# Mutating a minibinder against a Copia-like domain protein

The starting design is a helical minibinder of 91 residues that lays its second and third helices against a retrotransposon Copia-like N-terminal domain-containing protein from Acereae. All structures and binding outcomes here are computed, not measured.

Target sequence: MVSKHETASSATAMRGVDATHISTTGLKPLTPLKLELTVKLDHNNFLLWKQQVQAAIKGIQLSAYIDPSISPPSSKNLDGTMNESYLDWEQQDQILLCWLLSSISQGILPELVGCSTASEVWSTVERIFSSHS

Starting design: LEELIKRLKDELARGTFLFIYFILKYMKEKINKGEISDEEFKRLERLIRRLFDAVSEIGDKSEERIKVEEELKKRLKEVMEANRRKRRRRN

Structure prediction before any mutation:
């Protein structure tokens, strides 16, 4: 997050105006997710876990963060400066990621170490349990 | 440290702290083998720091949870020092 990204027109024009995306406000509370999760992912309950977790995430309108067909914003603008839309996405994604990790059994977590986002965890879990090609 | 995290009663934080712990183990292993790039190391370090920030917005901060977080941060510092030491040896 260095100086050259500050020259992007959107970043320059939005000093303080779109501060609603700063980390202290959080976009949606994580509290609703815990209302739907009575099972932790293990080797015997993938479909049940998936159904419950998808329903919970859909209920708080965060389905885009686990949909592989939806790409996050690029981290950099074309001129190499930091894209503020990515920072907003990343903040919300990381909070959702923590919720997902709380829903996954300890024995499975080591297999997810390569993942950095909620979508990557979701896709990796699906590959591990749905497609063993 | 793994055992301490596994006994953490805060279920919302426990998964994230275990994940951080496993990332730290992965980083240390790759540093020892010389198999981690500067870019990958910085990406994982940033991920860990953002996970600490994100987890602070969920669950309650018991003494037990604070202790686990402190131990994980201590481990992160050790991994960073190990990485710095490996880089100096290559020079």
């Amino acid at each position: 997050m260095v100086s050259k990204h500050e020259t992007a027109s959107s970043a320059t024009a939005m000093r303080g105006v779109d501060a609603t995306h700063i980390s202290t406000t959080g976009l949606k509370p994580l509290t609703p997710l815990k209302l739907e999760l009575t099972v932790k992912l293990d080797h015997n309950n993938f479909l049940l876990w998936k159904q419950q977790v998808q329903a919970a995430i859909k209920g708080i309108q965060l389905s885009a963060y686990i949909d592989p067909s939806i790409s996050p914003p690029s981290s950099k603008n074309l001129d190499g400066t930091m894209n503020e839309s990515y920072l907003d996405w990343e903040q919300q994604d990381q909070i959702l990621l923590c919720w997902l990790l709380s829903s996954i059994s300890q024995g499975i977590l080591p297999e997810l170490v390569g993942c950095s986002t909620a979508s990557e965890v979701w896709s990796t879990v699906e590959r591990i349990f749905s497609s063993h090609s | 440290l793994e055992e301490l995290i596994k006994r953490l009663k805060d279920e919302l934080a426990r998964g994230t702290f275990l994940f951080i712990y496993f990332i730290l183990k992965y980083m240390k292993e790759k540093i020892n083998k010389g198999e981690i790039s500067d870019e990958e190391f910085k990406r994982l370090e940033r991920l860990i720091r953002r996970l600490f920030d994100a987890v602070s917005e969920i669950g309650d901060k018991s003494e037990e949870r604070i202790k686990v977080e402190e131990e994980l941060k201590k481990r992160l510092k050790e991994v960073m020092e190990a990485n710095r030491r490996k880089r100096r040896r290559r020079n």

Binder helix 2 presents Leu18, Phe19, Phe22, Ile23 and Tyr26 to a nonpolar patch formed by target Leu101, Leu109, Pro110, Leu112 and Val113. Helix 3 lies along the target helix carrying Glu90, Gln94, Ile95 and Leu97, and reaches target Ser116 in a loop.

Each step mutates the template, meaning the best design so far. Residues belong to the binder unless marked as the target's.

## Step 1

Q: Glu11 grazes target Ser102, while Thr16 rests on target Cys98 and Val55 just reaches it. What does Glu11→Gln + Thr16→Trp + Val55→Ile do?

A: Predicted binding is far weaker, and the template stays. The variant has no reliable placement. Tryptophan may be too large for the space threonine occupies, though its effect is not isolated.

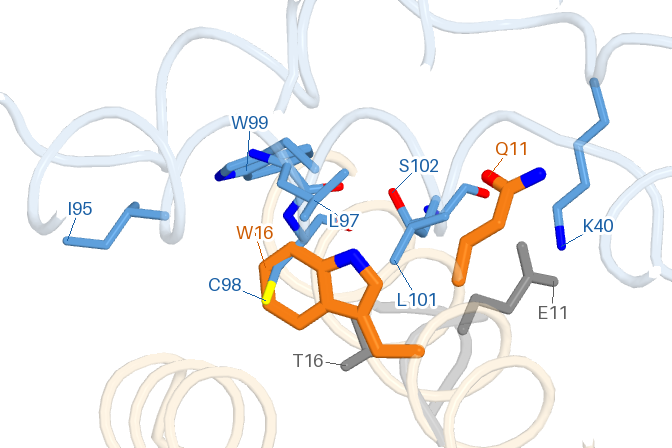
Thr16→Trp and Glu11→Gln overlaid on the template's pose near target Cys98 and Ser102, with old side chains gray, new ones orange and target residues blue. Throughout, dashed lines are the polar contacts of just the one model drawn; only those that persist from model to model count as bonds in the text.

## Step 2

Q: Arg84, on helix 4, makes no lasting contact with the target. How does Arg84→Glu fare?

A: It ranks about the same and is not kept. Glutamate also stays clear of the target, which probably explains why reversing the charge matters little.

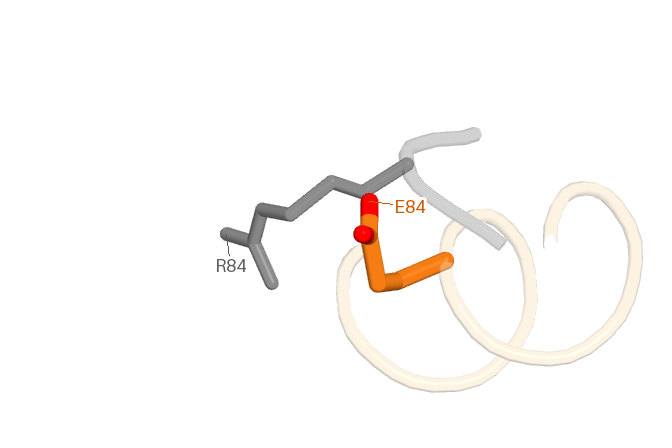
Arg84→Glu, with no target residue near enough to draw.

## Step 3

Q: On helix 2, Glu11 brushes target Ser102 and Tyr26 leans on target Val113. What follows from Glu11→Lys + Tyr26→Met?

A: The variant ranks far worse and is dropped. Both new residues keep the same partners, so the contacts do not explain the loss. Either the reversed charge or the missing aromatic ring could contribute.

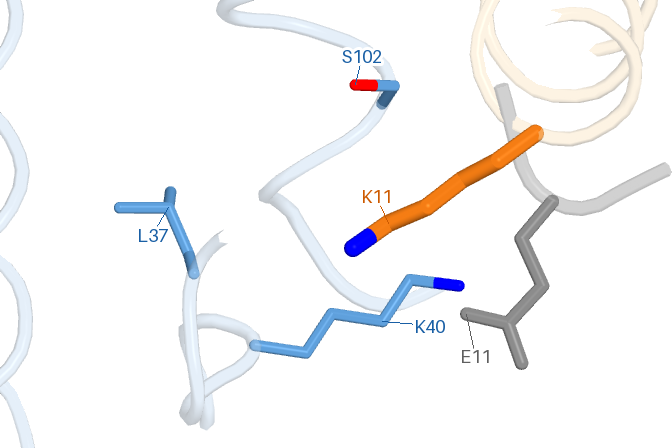
Glu11→Lys beside target Leu37, Lys40 and Ser102.

## Step 4

Q: Phe19 sits against target Leu101, Leu112 and Val113, Phe22 against target Leu109 and Pro110, and Ala54 against target Gln94 and Ile95. What about Phe19→Trp + Phe22→Tyr + Ala54→Leu?

A: This is expected to be a much weaker binder, so the template stands. No dependable pose emerges. Enlarging three interface residues at once plausibly keeps the helices from seating.

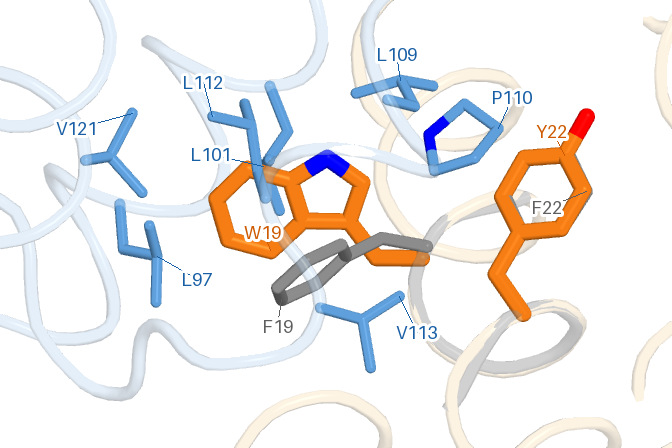
Phe19→Trp and Phe22→Tyr overlaid on the template's pose, with target Leu101, Leu109, Pro110, Leu112 and Val113.

## Step 5

Q: Lys6 lies against target Gln106, Phe19 occupies the nonpolar patch, and Glu57 skims target Ser23 and Ile95. How does Lys6→Asp + Phe19→Leu + Glu57→Tyr compare?

A: It ranks far worse and is discarded, with its position on the target uncertain. Leucine may fill the patch less completely than a phenyl ring, but the other mutations could share the blame.

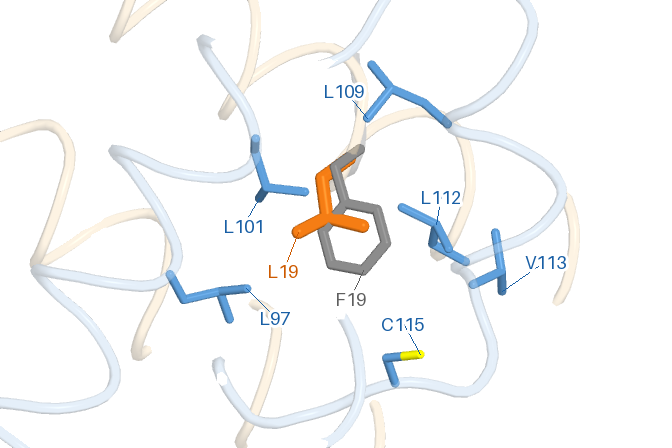
Phe19→Leu overlaid on the template's pose, near target Leu101, Leu112 and Val113.

## Step 6

Q: Phe22 covers target Leu109 and Pro110, Arg43 hydrogen-bonds to target Ser116, and Ala54 meets target Gln94 and Ile95. What does Phe22→Met + Arg43→Asn + Ala54→Gly bring?

A: Predicted binding is much weaker, and nothing is kept. Met22 retains its partners, but Asn43 loses contact and Gly54 only grazes target Gln94, Ile95 and Cys98. The shorter residues probably loosen the grip of helix 3, and glycine may also destabilize it.

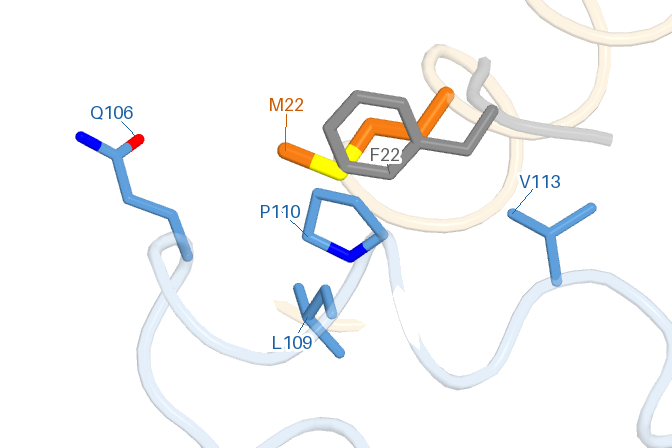
Phe22→Met beside target Leu109 and Pro110.

## Step 7

Q: Asp53, on helix 3, has no consistent target partner. What happens with Asp53→Ile?

A: The design ranks better and becomes the template. Ile53 has no consistent partner either, so direct contact does not explain the gain. Replacing aspartate, a poor helix former, might steady this binding helix.

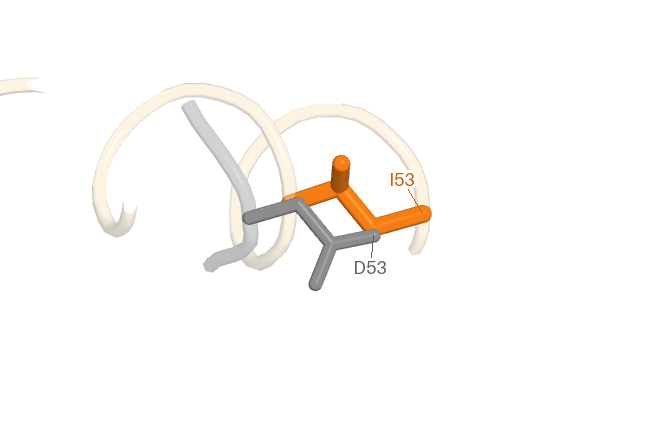
Asp53→Ile, with no target residue close enough to show.

## Step 8

Q: In the new template, Leu12 lightly touches target Leu33, Cys98, Trp99 and Ser102. Arg50 lies along target Gln94 and forms a salt bridge with target Glu90. How does Leu12→Phe + Arg50→Tyr fare?

A: A far weaker binder is expected, and the pair is dropped. Phe12 presses on target Trp99 and Ser102, while Tyr50 keeps its neighbours without the salt bridge. Ile53 gains target Ile22, and Glu57 loses its packing against target Ile95. The added packing may not repay the lost charge pair.

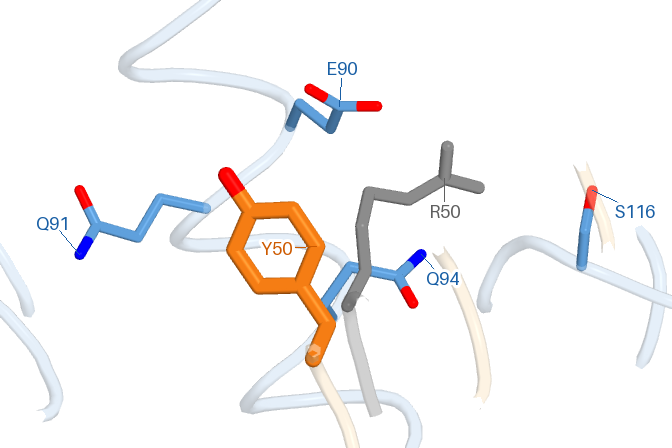
Arg50→Tyr near target Glu90, Gln91 and Gln94.

## Step 9

Q: Phe19 contacts target Leu101, Leu112 and Val113, and Leu47 rests on target Ser116. What does Phe19→Tyr + Leu47→Glu do?

A: Predicted binding falls steeply, so the template stays. The variant cannot be placed with confidence. Burying a hydroxyl in the nonpolar patch may be costly, although Glu47 could also contribute.

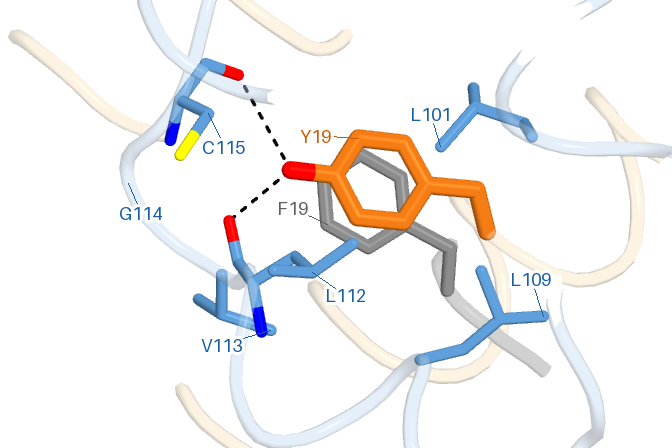
Phe19→Tyr among target Leu101, Leu112, Val113 and Cys115.

## Step 10

Q: Arg50 touches target Gln94 and pairs with target Glu90, while Arg84 is off the interface. What comes of Arg50→Lys + Arg84→Glu?

A: Predicted binding is stronger, and both mutations enter the template. Lys50 preserves the packing and salt bridge, and Glu84 stays away. Since Arg84→Glu alone changed little in step 2, lysine is the likelier cause, though the unchanged contacts do not say why.

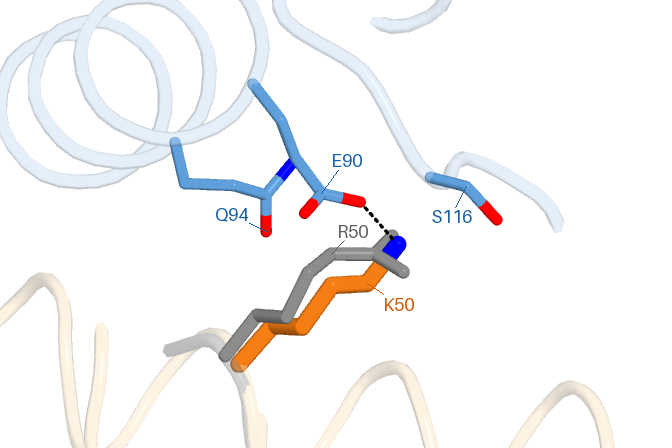
Arg50→Lys with target Glu90, Gln94 and Ser116.

## Step 11

Q: Arg43 hydrogen-bonds to target Ser116, Glu57 leans on target Ile95, and Ile58 brushes target Ile95 and Cys98. What about Arg43→Lys + Glu57→Asn + Ile58→Leu?

A: The variant ranks far worse and is set aside. Lys43 only skims target Gly114 and Ser116, and Asn57 and Leu58 have no lasting contact. Arg7 gains a salt bridge to target Glu36 and Leu12 meets target Trp99, but packing is lost between Lys6 and target Gln106, and between Ala54 and target Ile95. Helix 3 appears to loosen at both ends, letting the binder shift.

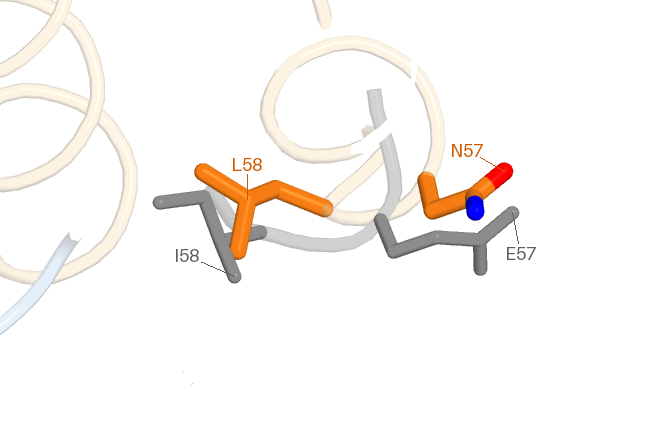
Glu57→Asn and Ile58→Leu, with the template overlaid on the new pose and no target residue near enough to draw.

## Step 12

Q: Ala54 points its methyl group at target Gln94 and Ile95. How does Ala54→Val compare?

A: It ranks worse and is not adopted. Val54 adds target Cys98, as does Leu12, but Lys50 comes off target Gln94 and Glu57 off target Ile95. In this template, the branched side chain seems to gain contact at its neighbours' expense.

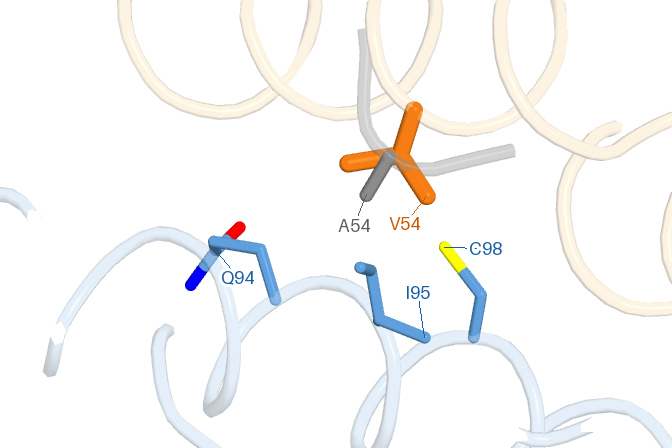
Ala54→Val against target Gln94, Ile95 and Cys98.

## Step 13

Q: Ile23 sits on target Val113, and Leu51 on target Leu97. What follows from Ile23→Thr + Leu51→Asn?

A: Predicted binding is far weaker, and the template is unchanged. No trustworthy pose is found. Both mutations put polar groups against nonpolar partners, where they would probably shed water without gaining hydrogen bonds.

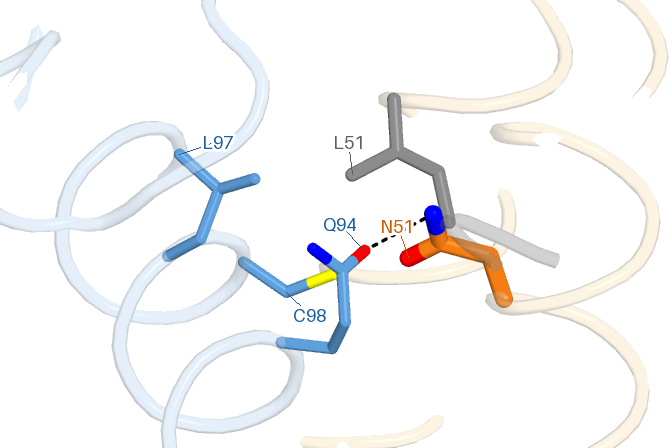
Leu51→Asn near target Gln94, Leu97 and Cys98.

## Step 14

Q: Met80, on helix 4, has no regular contact with the target. What does Met80→Glu do?

A: The ranking hardly moves, and methionine stays. Glu80 finds no partner either, which suggests, as step 2 does, that helix 4 tolerates charge changes away from the interface.

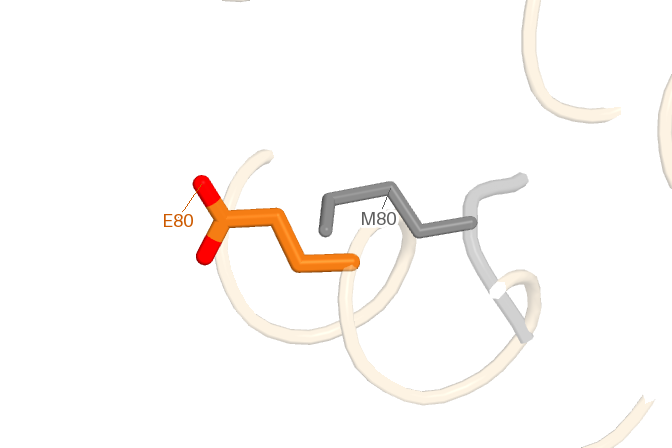
Met80→Glu, with no target residue within drawing range.

## Step 15

Q: Ile23 contacts target Val113, whereas Arg49 has no stable target partner. How does Ile23→Thr + Arg49→Tyr fare?

A: Predicted binding is about the same, and neither is kept. Thr23 just grazes target Val113, and Tyr49 makes no lasting contact. Threonine thus seems tolerable, pointing to Leu51→Asn as the main problem in step 13.

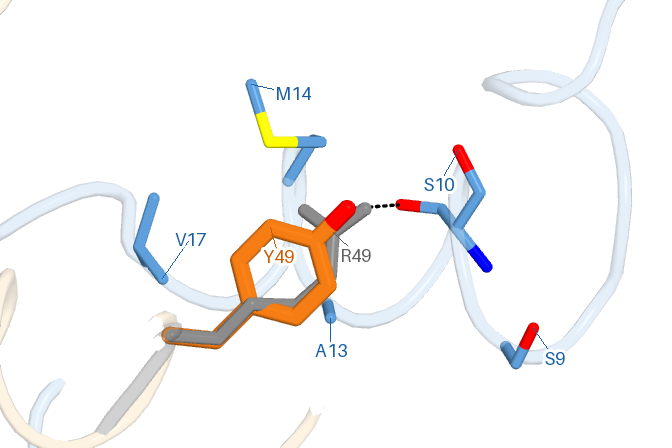
Arg49→Tyr, with the template overlaid on the new pose, near target Ser10, Ala13, Met14 and Val17.

## Step 16

Q: Ile23 meets target Val113, Leu47 target Ser116, and Ala54 target Gln94 and Ile95. What happens with Ile23→Thr + Leu47→Asp + Ala54→Val?

A: This is expected to be a stronger binder, and all three join the template. Thr23 holds target Val113, Asp47 hydrogen-bonds to target Ser116, and Val54 adds target Cys98. Leu12 also gains target Cys98, and Ile58 replaces Glu57 against target Ile95.

Aspartate plausibly suits a serine hydroxyl better than leucine does, but it is not tested alone. Because Ala54→Val ranked worse by itself, its cost may be offset or removed in this combination.

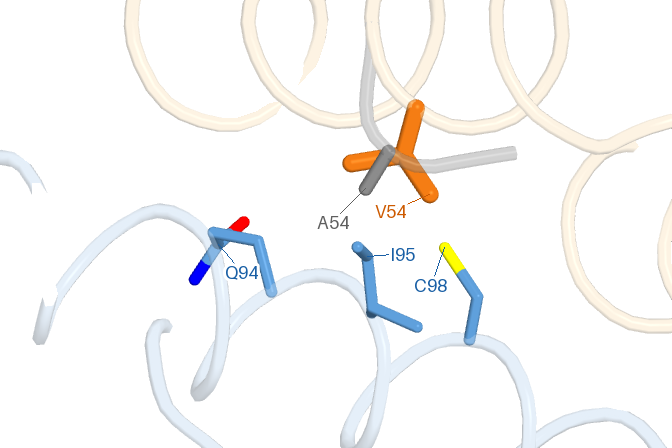
Ala54→Val beside target Gln94, Ile95 and Cys98.

## Step 17

Q: Phe19 sits in the nonpolar patch, Tyr26 on target Val113, and Ile58 on target Ile95. What does Phe19→Met + Tyr26→Trp + Ile58→Tyr bring?

A: It ranks far worse and is rejected, with no reliable bound arrangement. Flexible methionine may be a poor substitute for a flat ring, or the larger aromatics may crowd the interface.

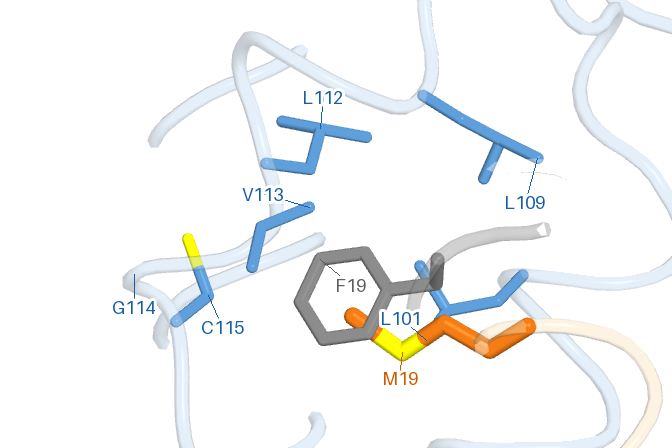
Phe19→Met among target Leu101, Leu109, Leu112 and Val113.

## Step 18

Q: Asp10, in a loop, skims target Lys34, Phe22 covers target Leu109 and Pro110, and Glu57 brushes target Gln91. How does Asp10→Gly + Phe22→Ala + Glu57→Arg compare?

A: Predicted binding is essentially unchanged, so the template stays. Gly10 loses contact, Ala22 keeps only target Pro110, and Arg57 still brushes target Gln91. The ring at position 22 appears dispensable, unless the other mutations compensate.

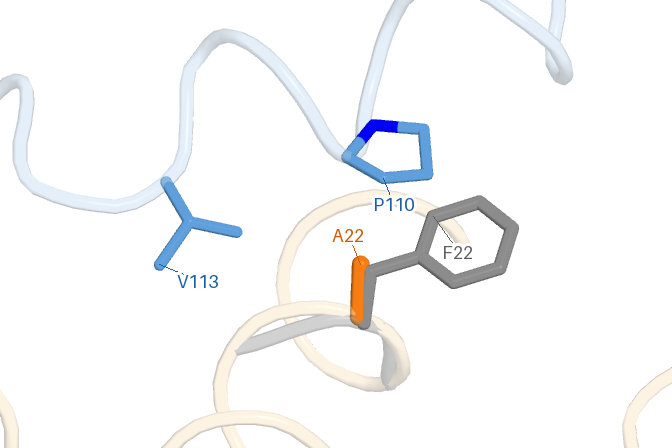
Phe22→Ala near target Pro110 and Val113, with the template overlaid on the new pose.

## Step 19

Q: Phe19 touches target Leu101, Leu112 and Val113, Leu51 target Leu97, and Val54 target Gln94, Ile95 and Cys98. What comes of Phe19→Tyr + Leu51→Thr + Val54→Tyr?

A: A much weaker binder is expected, and it is not kept. Tyr19 leaves target Val113 and hydrogen-bonds to the backbone of target Cys115. Thr51 trades target Leu97 for a hydrogen bond to target Gln94, and Tyr54 forms one with target Glu90. Thr16, Val55 and Ile58 gain packing, but Asp47 loses its bond to target Ser116. The new hydrogen bonds apparently cannot replace the original nonpolar fit.

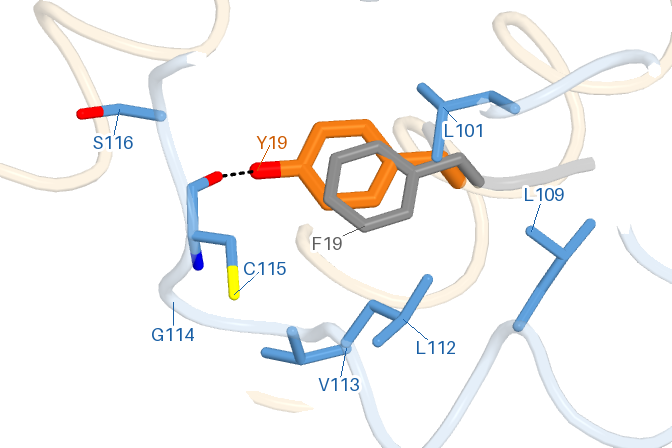
Phe19→Tyr with target Leu101, Leu112, Val113 and Cys115.

## The final design and what the target wants

The best design comes from step 16 and ranks far better than the start, with a confidently predicted interface. It carries Ile23→Thr + Leu47→Asp + Arg50→Lys + Asp53→Ile + Ala54→Val + Arg84→Glu.

Final design: LEELIKRLKDELARGTFLFIYFTLKYMKEKINKGEISDEEFKRLERDIRKLFIVVSEIGDKSEERIKVEEELKKRLKEVMEANERKRRRRN

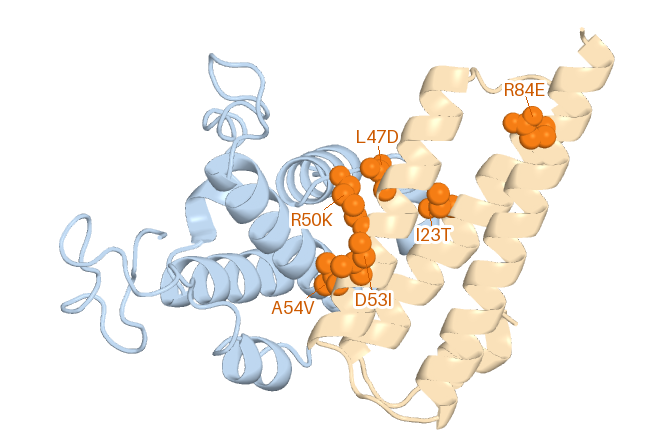
The final complex, with the target pale blue, the binder pale orange and side chains that differ from the start as orange spheres.

The predictions favor a nonpolar centre, with Phe19 against target Leu101, Leu112 and Val113, and Leu51 against target Leu97. Every variant altering either ranks far worse, as do those altering Tyr26, though always alongside other mutations. Positions 22 and 23 seem able to take smaller side chains.

Along helix 3, they favor matched polar partners: Arg43 hydrogen-bonding to target Ser116 and the backbone of target Gly114, Asp47 also bonding to target Ser116, and Lys50 pairing with target Glu90. Isoleucine is preferred to aspartate at position 53 despite making no lasting contact. Position 54 suits a small nonpolar residue, with valine favored only in the company of Thr23 and Asp47.

The predictions argue against enlarging several interface residues together, putting polar groups in the nonpolar centre, or giving up the polar links at positions 43 and 50.